The target is a PqqD family protein from Bacteroidota.

Target sequence: MNNMKNFTISNKGVAFENFIDEIVVVNLPIGYYYSLKGSARALFLHIVNGSNREILSKFIVSNFEVTMEDAVSAAEDFITKLDGHNLLVETMNVEDIIPNEMIERTPFDIPTIEIYDDMKELLSLDPIHDVDSVQGWPLKK

Starting nanobody (VHH), numbered sequentially along the chain: DVQLQASGGGSVQAGGSLRLSCVASQNINDFIIMGWYRQVPGSQRERVALIFRDVTVYAGSVEGRFTISRDNAKNSIYLQMNNLKPEDSAVYYCRASRGKGYWGQGTQVTVSS

Predicted complex (target, then binder):
Amino acid sequence: MNNMKNFTISNKGVAFENFIDEIVVVNLPIGYYYSLKGSARALFLHIVNGSNREILSKFIVSNFEVTMEDAVSAAEDFITKLDGHNLLVETMNVEDIIPNEMIERTPFDIPTIEIYDDMKELLSLDPIHDVDSVQGWPLKK
Amino acid sequence: DVQLQASGGGSVQAGGSLRLSCVASQNINDFIIMGWYRQVPGSQRERVALIFRDVTVYAGSVEGRFTISRDNAKNSIYLQMNNLKPEDSAVYYCRASRGKGYWGQGTQVTVSS
């Protein structure tokens, strides 16, 4: 089915590391890596444990100073971005969000994903060993 | 500016082993992704192995034979290459990146039949 109801982060050539202020994700089959900070980091960590559209929206409202309408929109956009990079897979296990008034909500930044393509970096950025040519090392024969 | 110094290449018979080293001029904890790439003349550079923190990924052609590792204290990453085959002959480059990527100068590996 094209629209997964319940999802988590793929483990098919996808790996991630949670730093104190950032998650780094590597997607080897596509050749991309990503940096997620702020709200994007929080949403990603929540999805690691399994989520869906409704649960993610509730997570956002529970943890951030945002309306439910804006939370639903942000959740849809974030899911669409992850799914477009094949970062989501189906899961059977999700836990609903139970409101907890002891959680202090923080300001909400729009979730963003910084995307890095190592082939683009190879061809378009400052190569260390040869500025003028990718083919600058022919074999001497 | 970041400098990466690759070494450890050489000539070896098929079935042999080599260990490549790449030393960074600054703290490798400042990078997200480090890895090894290789290039045969006339071809594009290809990924061999990537590492971030303690997570590693490999090209299918080297999985089970090559091992990437890092030593933060020595600001280094390594590529242990076992059971080498003639098709592994290439110039091997290390790379480290955090938004911007940096390349080492490469080290030649030649595997003879």

All structures and binding outcomes here are computed predictions, with no affinity measurements behind them.

## Variant 1: position 52

Changing the binder's phenylalanine 52 to serine, in CDR2, is predicted to be neutral. The starting nanobody has no reliably modelled position on the target, and trading an aromatic ring for a small hydroxyl side chain does not give it one. The starting design remains the current lead.

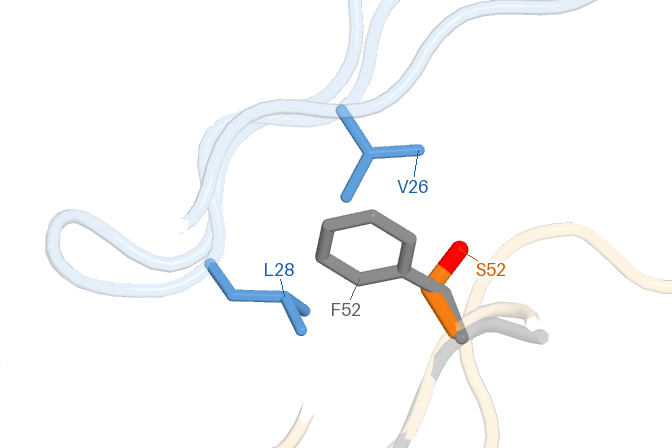
Phenylalanine 52 to serine in superimposed models, with the old side chain in gray, the new one in orange, and target Val26 and Leu28 in blue. Only one of the repeated predictions is pictured each time, with dashes for its possible hydrogen bonds; the text follows the consensus of the predictions, so the two can differ.

## Variant 2: position 33

With isoleucine 33 to threonine in CDR1, predicted binding is unchanged. The smaller, more polar side chain leaves the docking just as uncertain, so there are no dependable contacts to compare. Ile33 stays.

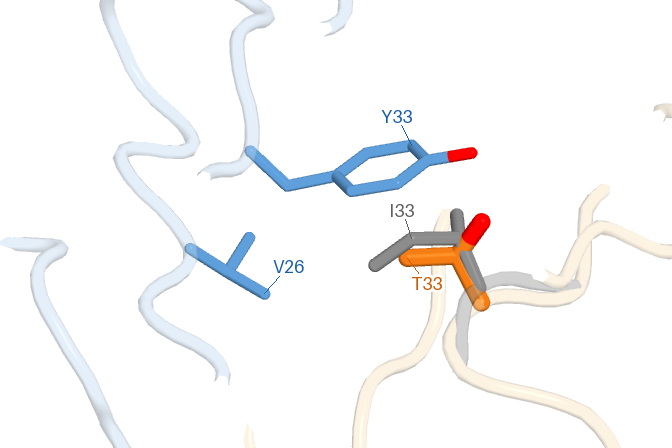
Isoleucine 33 to threonine, shown with target Val26 and Tyr33.

## Variant 3: position 58

Substituting tyrosine 58 to phenylalanine in CDR2 gives neither a predicted gain nor a loss. Only a hydroxyl is removed, and the nanobody still has no settled orientation. The substitution is not kept.

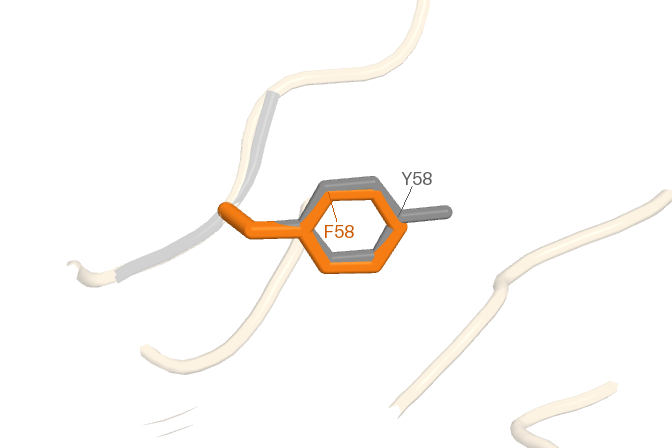
Tyrosine 58 to phenylalanine, with no target residue near enough to draw.

## Variant 4: positions 33 and 99

Combining isoleucine 33 to leucine in CDR1 with glycine 99 to lysine in CDR3 is predicted to boost binding. A defined complex now emerges. Binder Leu33 grazes target Val26, Leu28, Gly31 and Tyr33, while binder Lys99 rests against target Tyr116 and makes a backbone hydrogen bond to target Tyr33.

The lysine sits near the like charge of target Lys37, but its long side chain offers packing that glycine cannot. Either substitution or both could be responsible for the gain, and both go into the new lead.

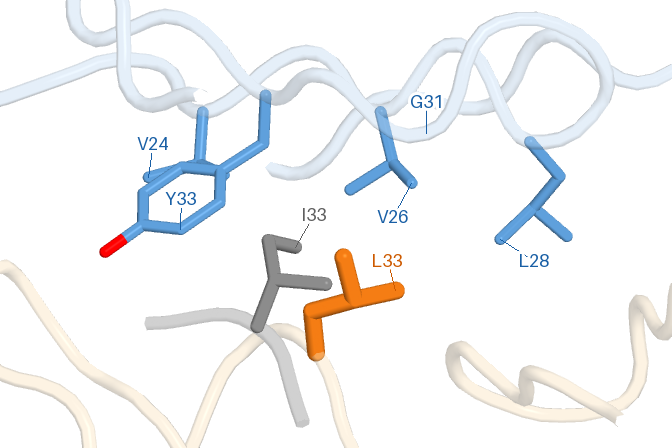
Isoleucine 33 to leucine among target Val24, Val26, Leu28, Gly31 and Tyr33.

## Variant 5: positions 50 and 56

Leucine 50 to isoleucine plus threonine 56 to isoleucine, both in CDR2, makes a poorer predicted binder. In the current lead, Leu50 lies against target Leu28 and Trp137, and binder Thr56 just brushes that same leucine. The variant can no longer be placed reliably. Branching closer to the backbone at position 50 may spoil the fit, though the effects of the two substitutions cannot be separated. Both are dropped.

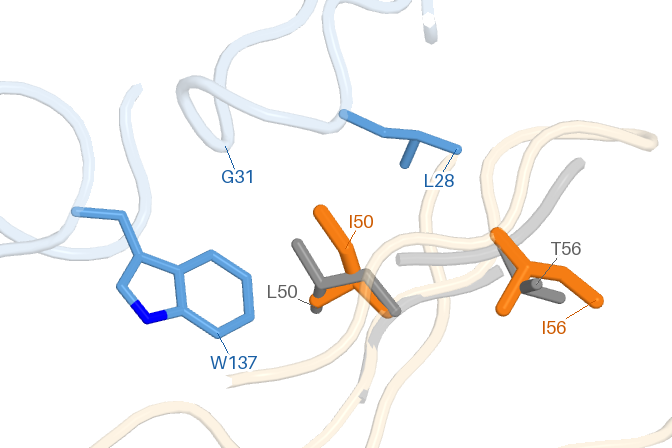
Leucine 50 to isoleucine and threonine 56 to isoleucine, with target Leu28, Gly31 and Trp137.

## Variant 6: positions 52 and 95

Pairing phenylalanine 52 to leucine in CDR2 with arginine 95 to lysine in CDR3 is predicted to be deleterious. The lead's Phe52 covers target Ala15, Phe16 and Val26, while its Arg95 contacts target Asp118 and forms a salt bridge with Glu121. After the substitutions, the docking becomes uncertain. Leucine lacks the ring's broad face and lysine has fewer ways to hydrogen bond, so either could contribute. Neither is kept.

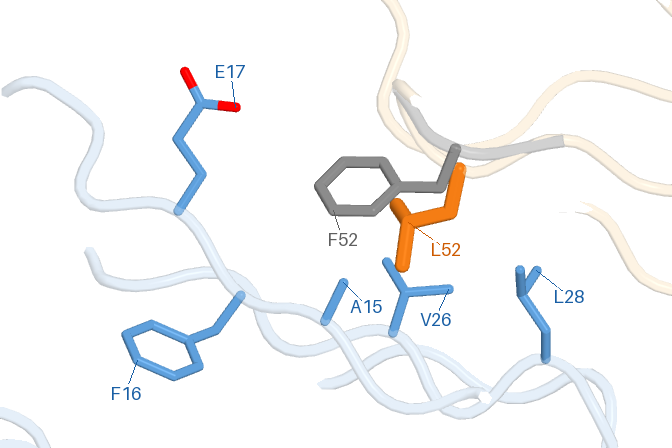
Phenylalanine 52 to leucine beside target Ala15, Phe16, Glu17, Val26 and Leu28.

## Variant 7: position 53

Changing arginine 53 to leucine in CDR2 is predicted to diminish binding. Arg53 forms a salt bridge with target Glu17, whereas leucine has nothing to offer a carboxylate. This substitution alone costs the complex its defined arrangement, which suggests that the charge pair helps anchor the loop. The lead retains Arg53.

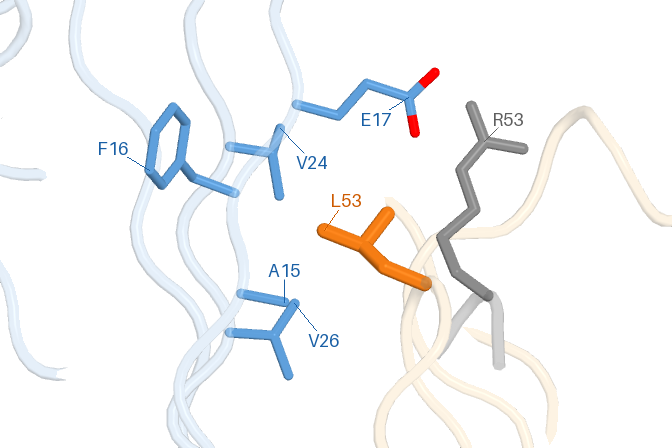
Arginine 53 to leucine, with target Glu17 and nearby Ala15, Phe16, Val24 and Val26.

## Variant 8: position 57

Valine 57 to aspartate in CDR2 brings a large predicted gain. Val57 sits against target Leu28 and Trp137, whereas Asp57 sits against Leu28 and Pro29. Binder Arg47 and Leu50 also let go of target Trp137, and binder Leu33 now packs against target Val26.

No new salt bridge accounts for the size of the gain. One possible reading is that a charged residue discourages the greasy contact with Trp137 and lets the nanobody settle better on the target's Val26 strand. This variant becomes the current lead.

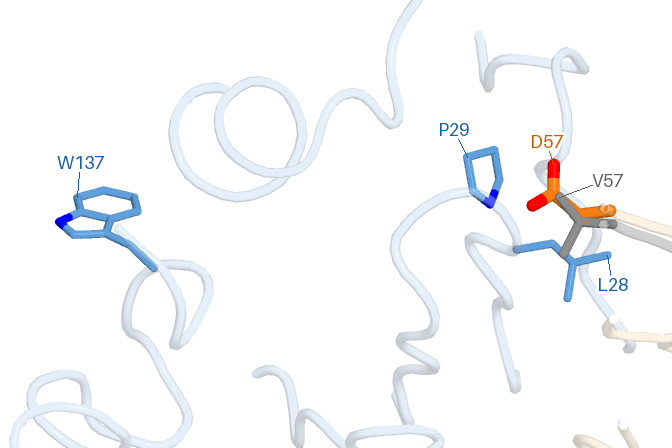
Valine 57 to aspartate next to target Leu28, Pro29 and Trp137.

## Variant 9: position 55

Predicted binding is improved by valine 55 to asparagine in CDR2. Val55 leans on target Leu28, but the binder shifts and Asn55 meets target Ala15 instead. The amide picks up no evident hydrogen bond to the target, so the benefit may come from loop shape or the new seating. Asn55 is carried forward.

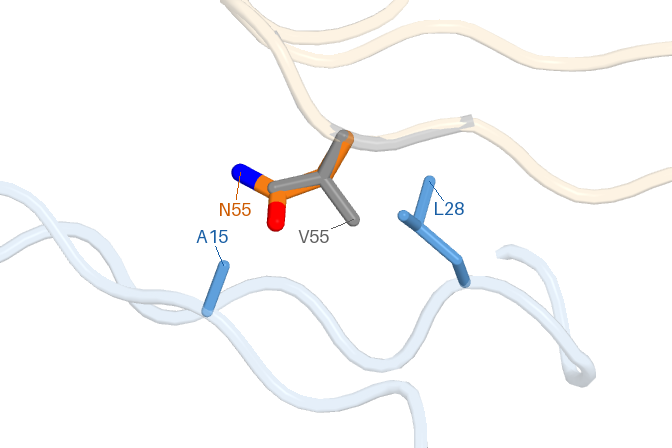
Valine 55 to asparagine in superimposed models, with target Ala15 and Leu28.

## Variant 10: position 50

Substituting leucine 50 to asparagine in CDR2 results in a predicted loss. Hydrophobic packing against target Leu28 gives way to a hydrogen bond with that residue's backbone. The binder also moves, bringing its Tyr37 against target Met119 and its Arg95 into a salt bridge with target Asp118.

These additions apparently fail to repay the lost packing, perhaps because polar groups must shed water to enter an interface. Leu50 stays.

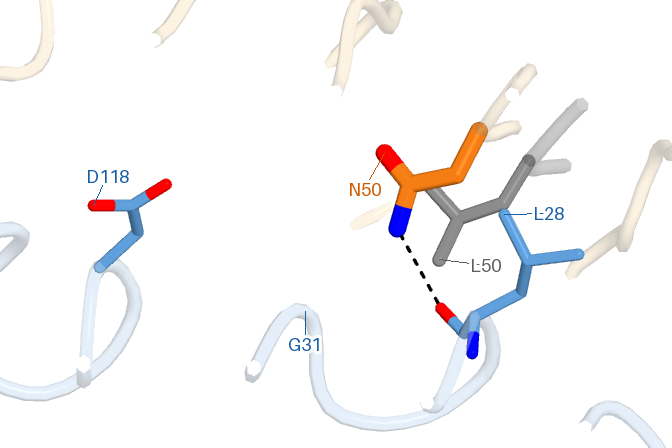
Leucine 50 to asparagine, shown with target Leu28, Gly31 and Asp118.

## Variant 11: position 33

With leucine 33 to valine in CDR1, predicted binding is reduced. Binder Leu33 spans target Val26 and Tyr33, while valine reaches only Val26. Both side chains are hydrophobic, so the missing length is the likely problem. The current lead keeps its leucine.

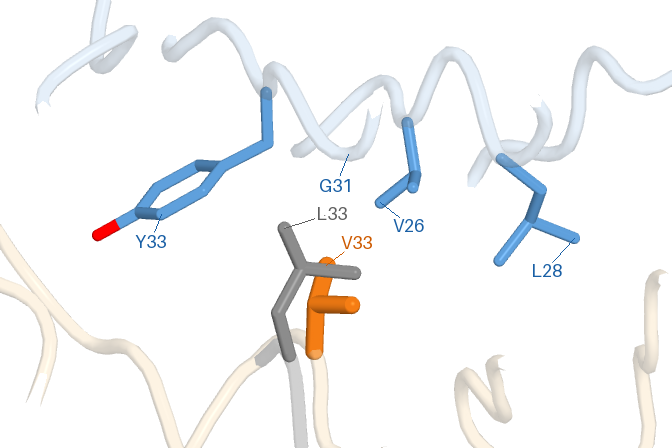
Leucine 33 to valine facing target Val26, Leu28, Gly31 and Tyr33.

## Variant 12: position 100

Lysine 100 to glycine in CDR3 is predicted to be deleterious. Lys100 has no consistent partner on the target, and the glycine only skims target Tyr33 as the binder repositions. Direct contacts do not explain the loss, although glycine might loosen the loop that carries Lys99. Lys100 is retained.

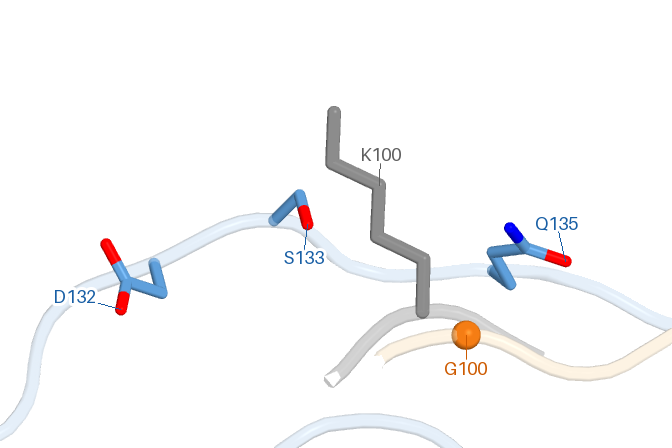
Lysine 100 to glycine, with target Asp132, Ser133 and Gln135.

## Variant 13: position 95

Changing arginine 95 to serine in CDR3 leaves predicted binding essentially unchanged. The salt bridge to target Glu121 disappears, and Ser95 lies against target Met119 in a shifted complex. Binder Tyr37 gains contact with target Met119 and Leu123, and binder Ser97 with target Asp118. The new packing plausibly offsets the missing charge pair. With no net gain, the lead keeps Arg95.

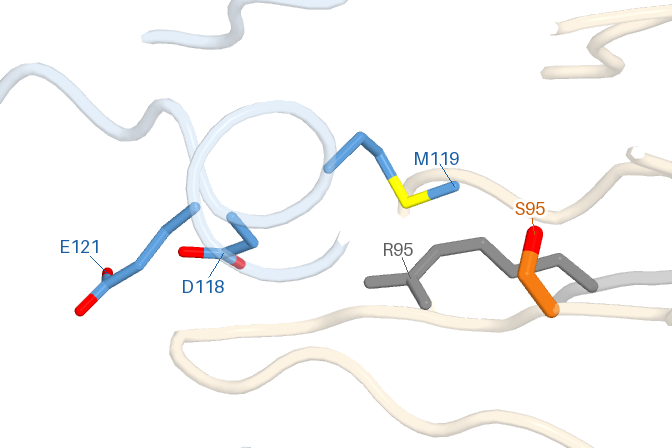
Arginine 95 to serine near target Asp118, Met119 and Glu121.

## Variant 14: position 31

Phenylalanine 31 to leucine in CDR1 is predicted to be beneficial. Neither side chain holds a persistent contact with the target, and elsewhere binder Asp57 loses touch with target Pro29. The contacts leave this gain unexplained, though an indirect effect on CDR1 is possible. Leu31 joins the current lead.

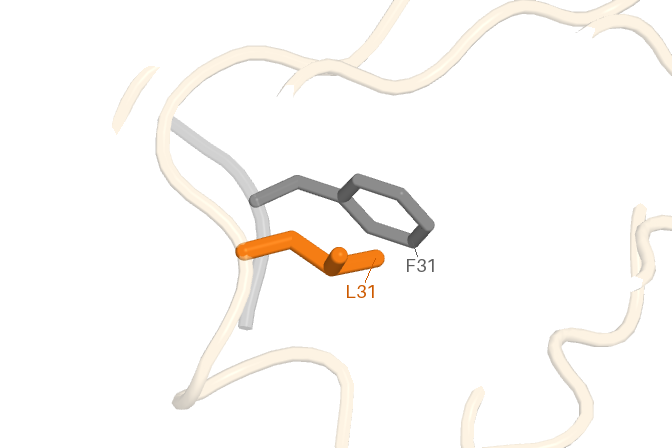
Phenylalanine 31 to leucine, with no target residue within drawing range.

## Variant 15: positions 55 and 99

Reverting asparagine 55 to valine in CDR2 and lysine 99 to glycine in CDR3 causes a large predicted loss. Val55 keeps the contact with target Ala15 and adds Leu28. Binder Gly99 preserves the backbone hydrogen bond to target Tyr33 but gives up the packing against Tyr116.

As the binder shifts, its Leu33 comes away from target Val26 and Met119, and its Tyr37 swaps a hydrogen bond to the target's Met119 backbone for one to Asp118. Variant 9 already favors asparagine over valine at position 55. Lys99 may matter too, but it is never tested alone. Neither reversion is kept.

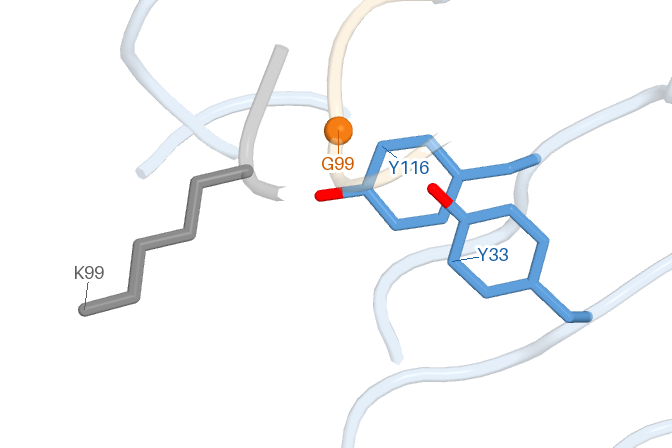
Lysine 99 to glycine beside target Tyr33 and Tyr116.

## The resulting design and what the predictions favor

The best design is variant 14, a far better predicted binder than the start, with a confidently modelled interface. Its substitutions give it Leu31, Leu33, Asn55, Asp57 and Lys99.

Final sequence: DVQLQASGGGSVQAGGSLRLSCVASQNINDLILMGWYRQVPGSQRERVALIFRDNTDYAGSVEGRFTISRDNAKNSIYLQMNNLKPEDSAVYYCRASRKKGYWGQGTQVTVSS

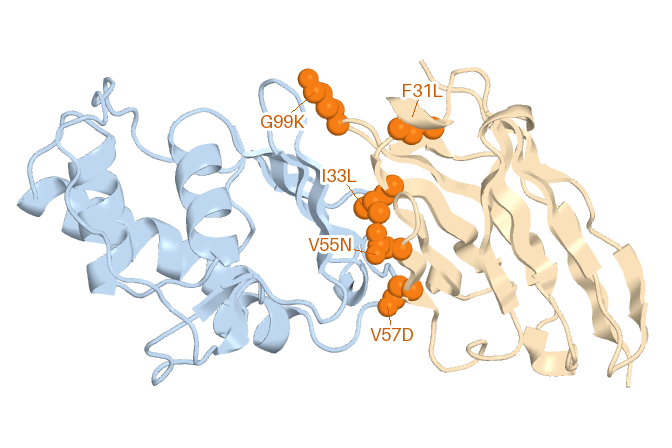
The whole final complex, with the target in pale blue, the binder in pale orange, and side chains that differ from the start as orange spheres.

The predictions favor well-fitted hydrophobic side chains over the target's Ala15, Phe16, Val24, Val26, Leu28 and Tyr33. The binder supplies Ile32, Leu33, Leu50 and Phe52. Leucine is preferred to the shorter valine at position 33 and to the polar asparagine at position 50. Around this patch, polar residues do better: binder Arg53 pairs with target Glu17, and binder Asn55 and especially Asp57 each improve on valine.

The other main surface runs from target Tyr116 to Leu123. Here binder Lys99 lays a long side chain against Tyr116, and binder Arg95, Ser97 and Gly101 hydrogen bond with target Asp118, although position 95 also accepts serine. The framework contributes as well. Its Tyr37 and Arg47 hydrogen bond to the target backbone, its Trp103 meets target Leu122, and its Gln44 and Glu46 meet target Leu123. None of these framework positions is varied, so their roles rest on modelled contacts alone.

The predictions argue against removing the positive charge at binder position 53, restoring valine at 55 or 57, or putting glycine at 100 and possibly 99. They also prefer leucine to phenylalanine at 31, so even loop residues without a steady target contact deserve care.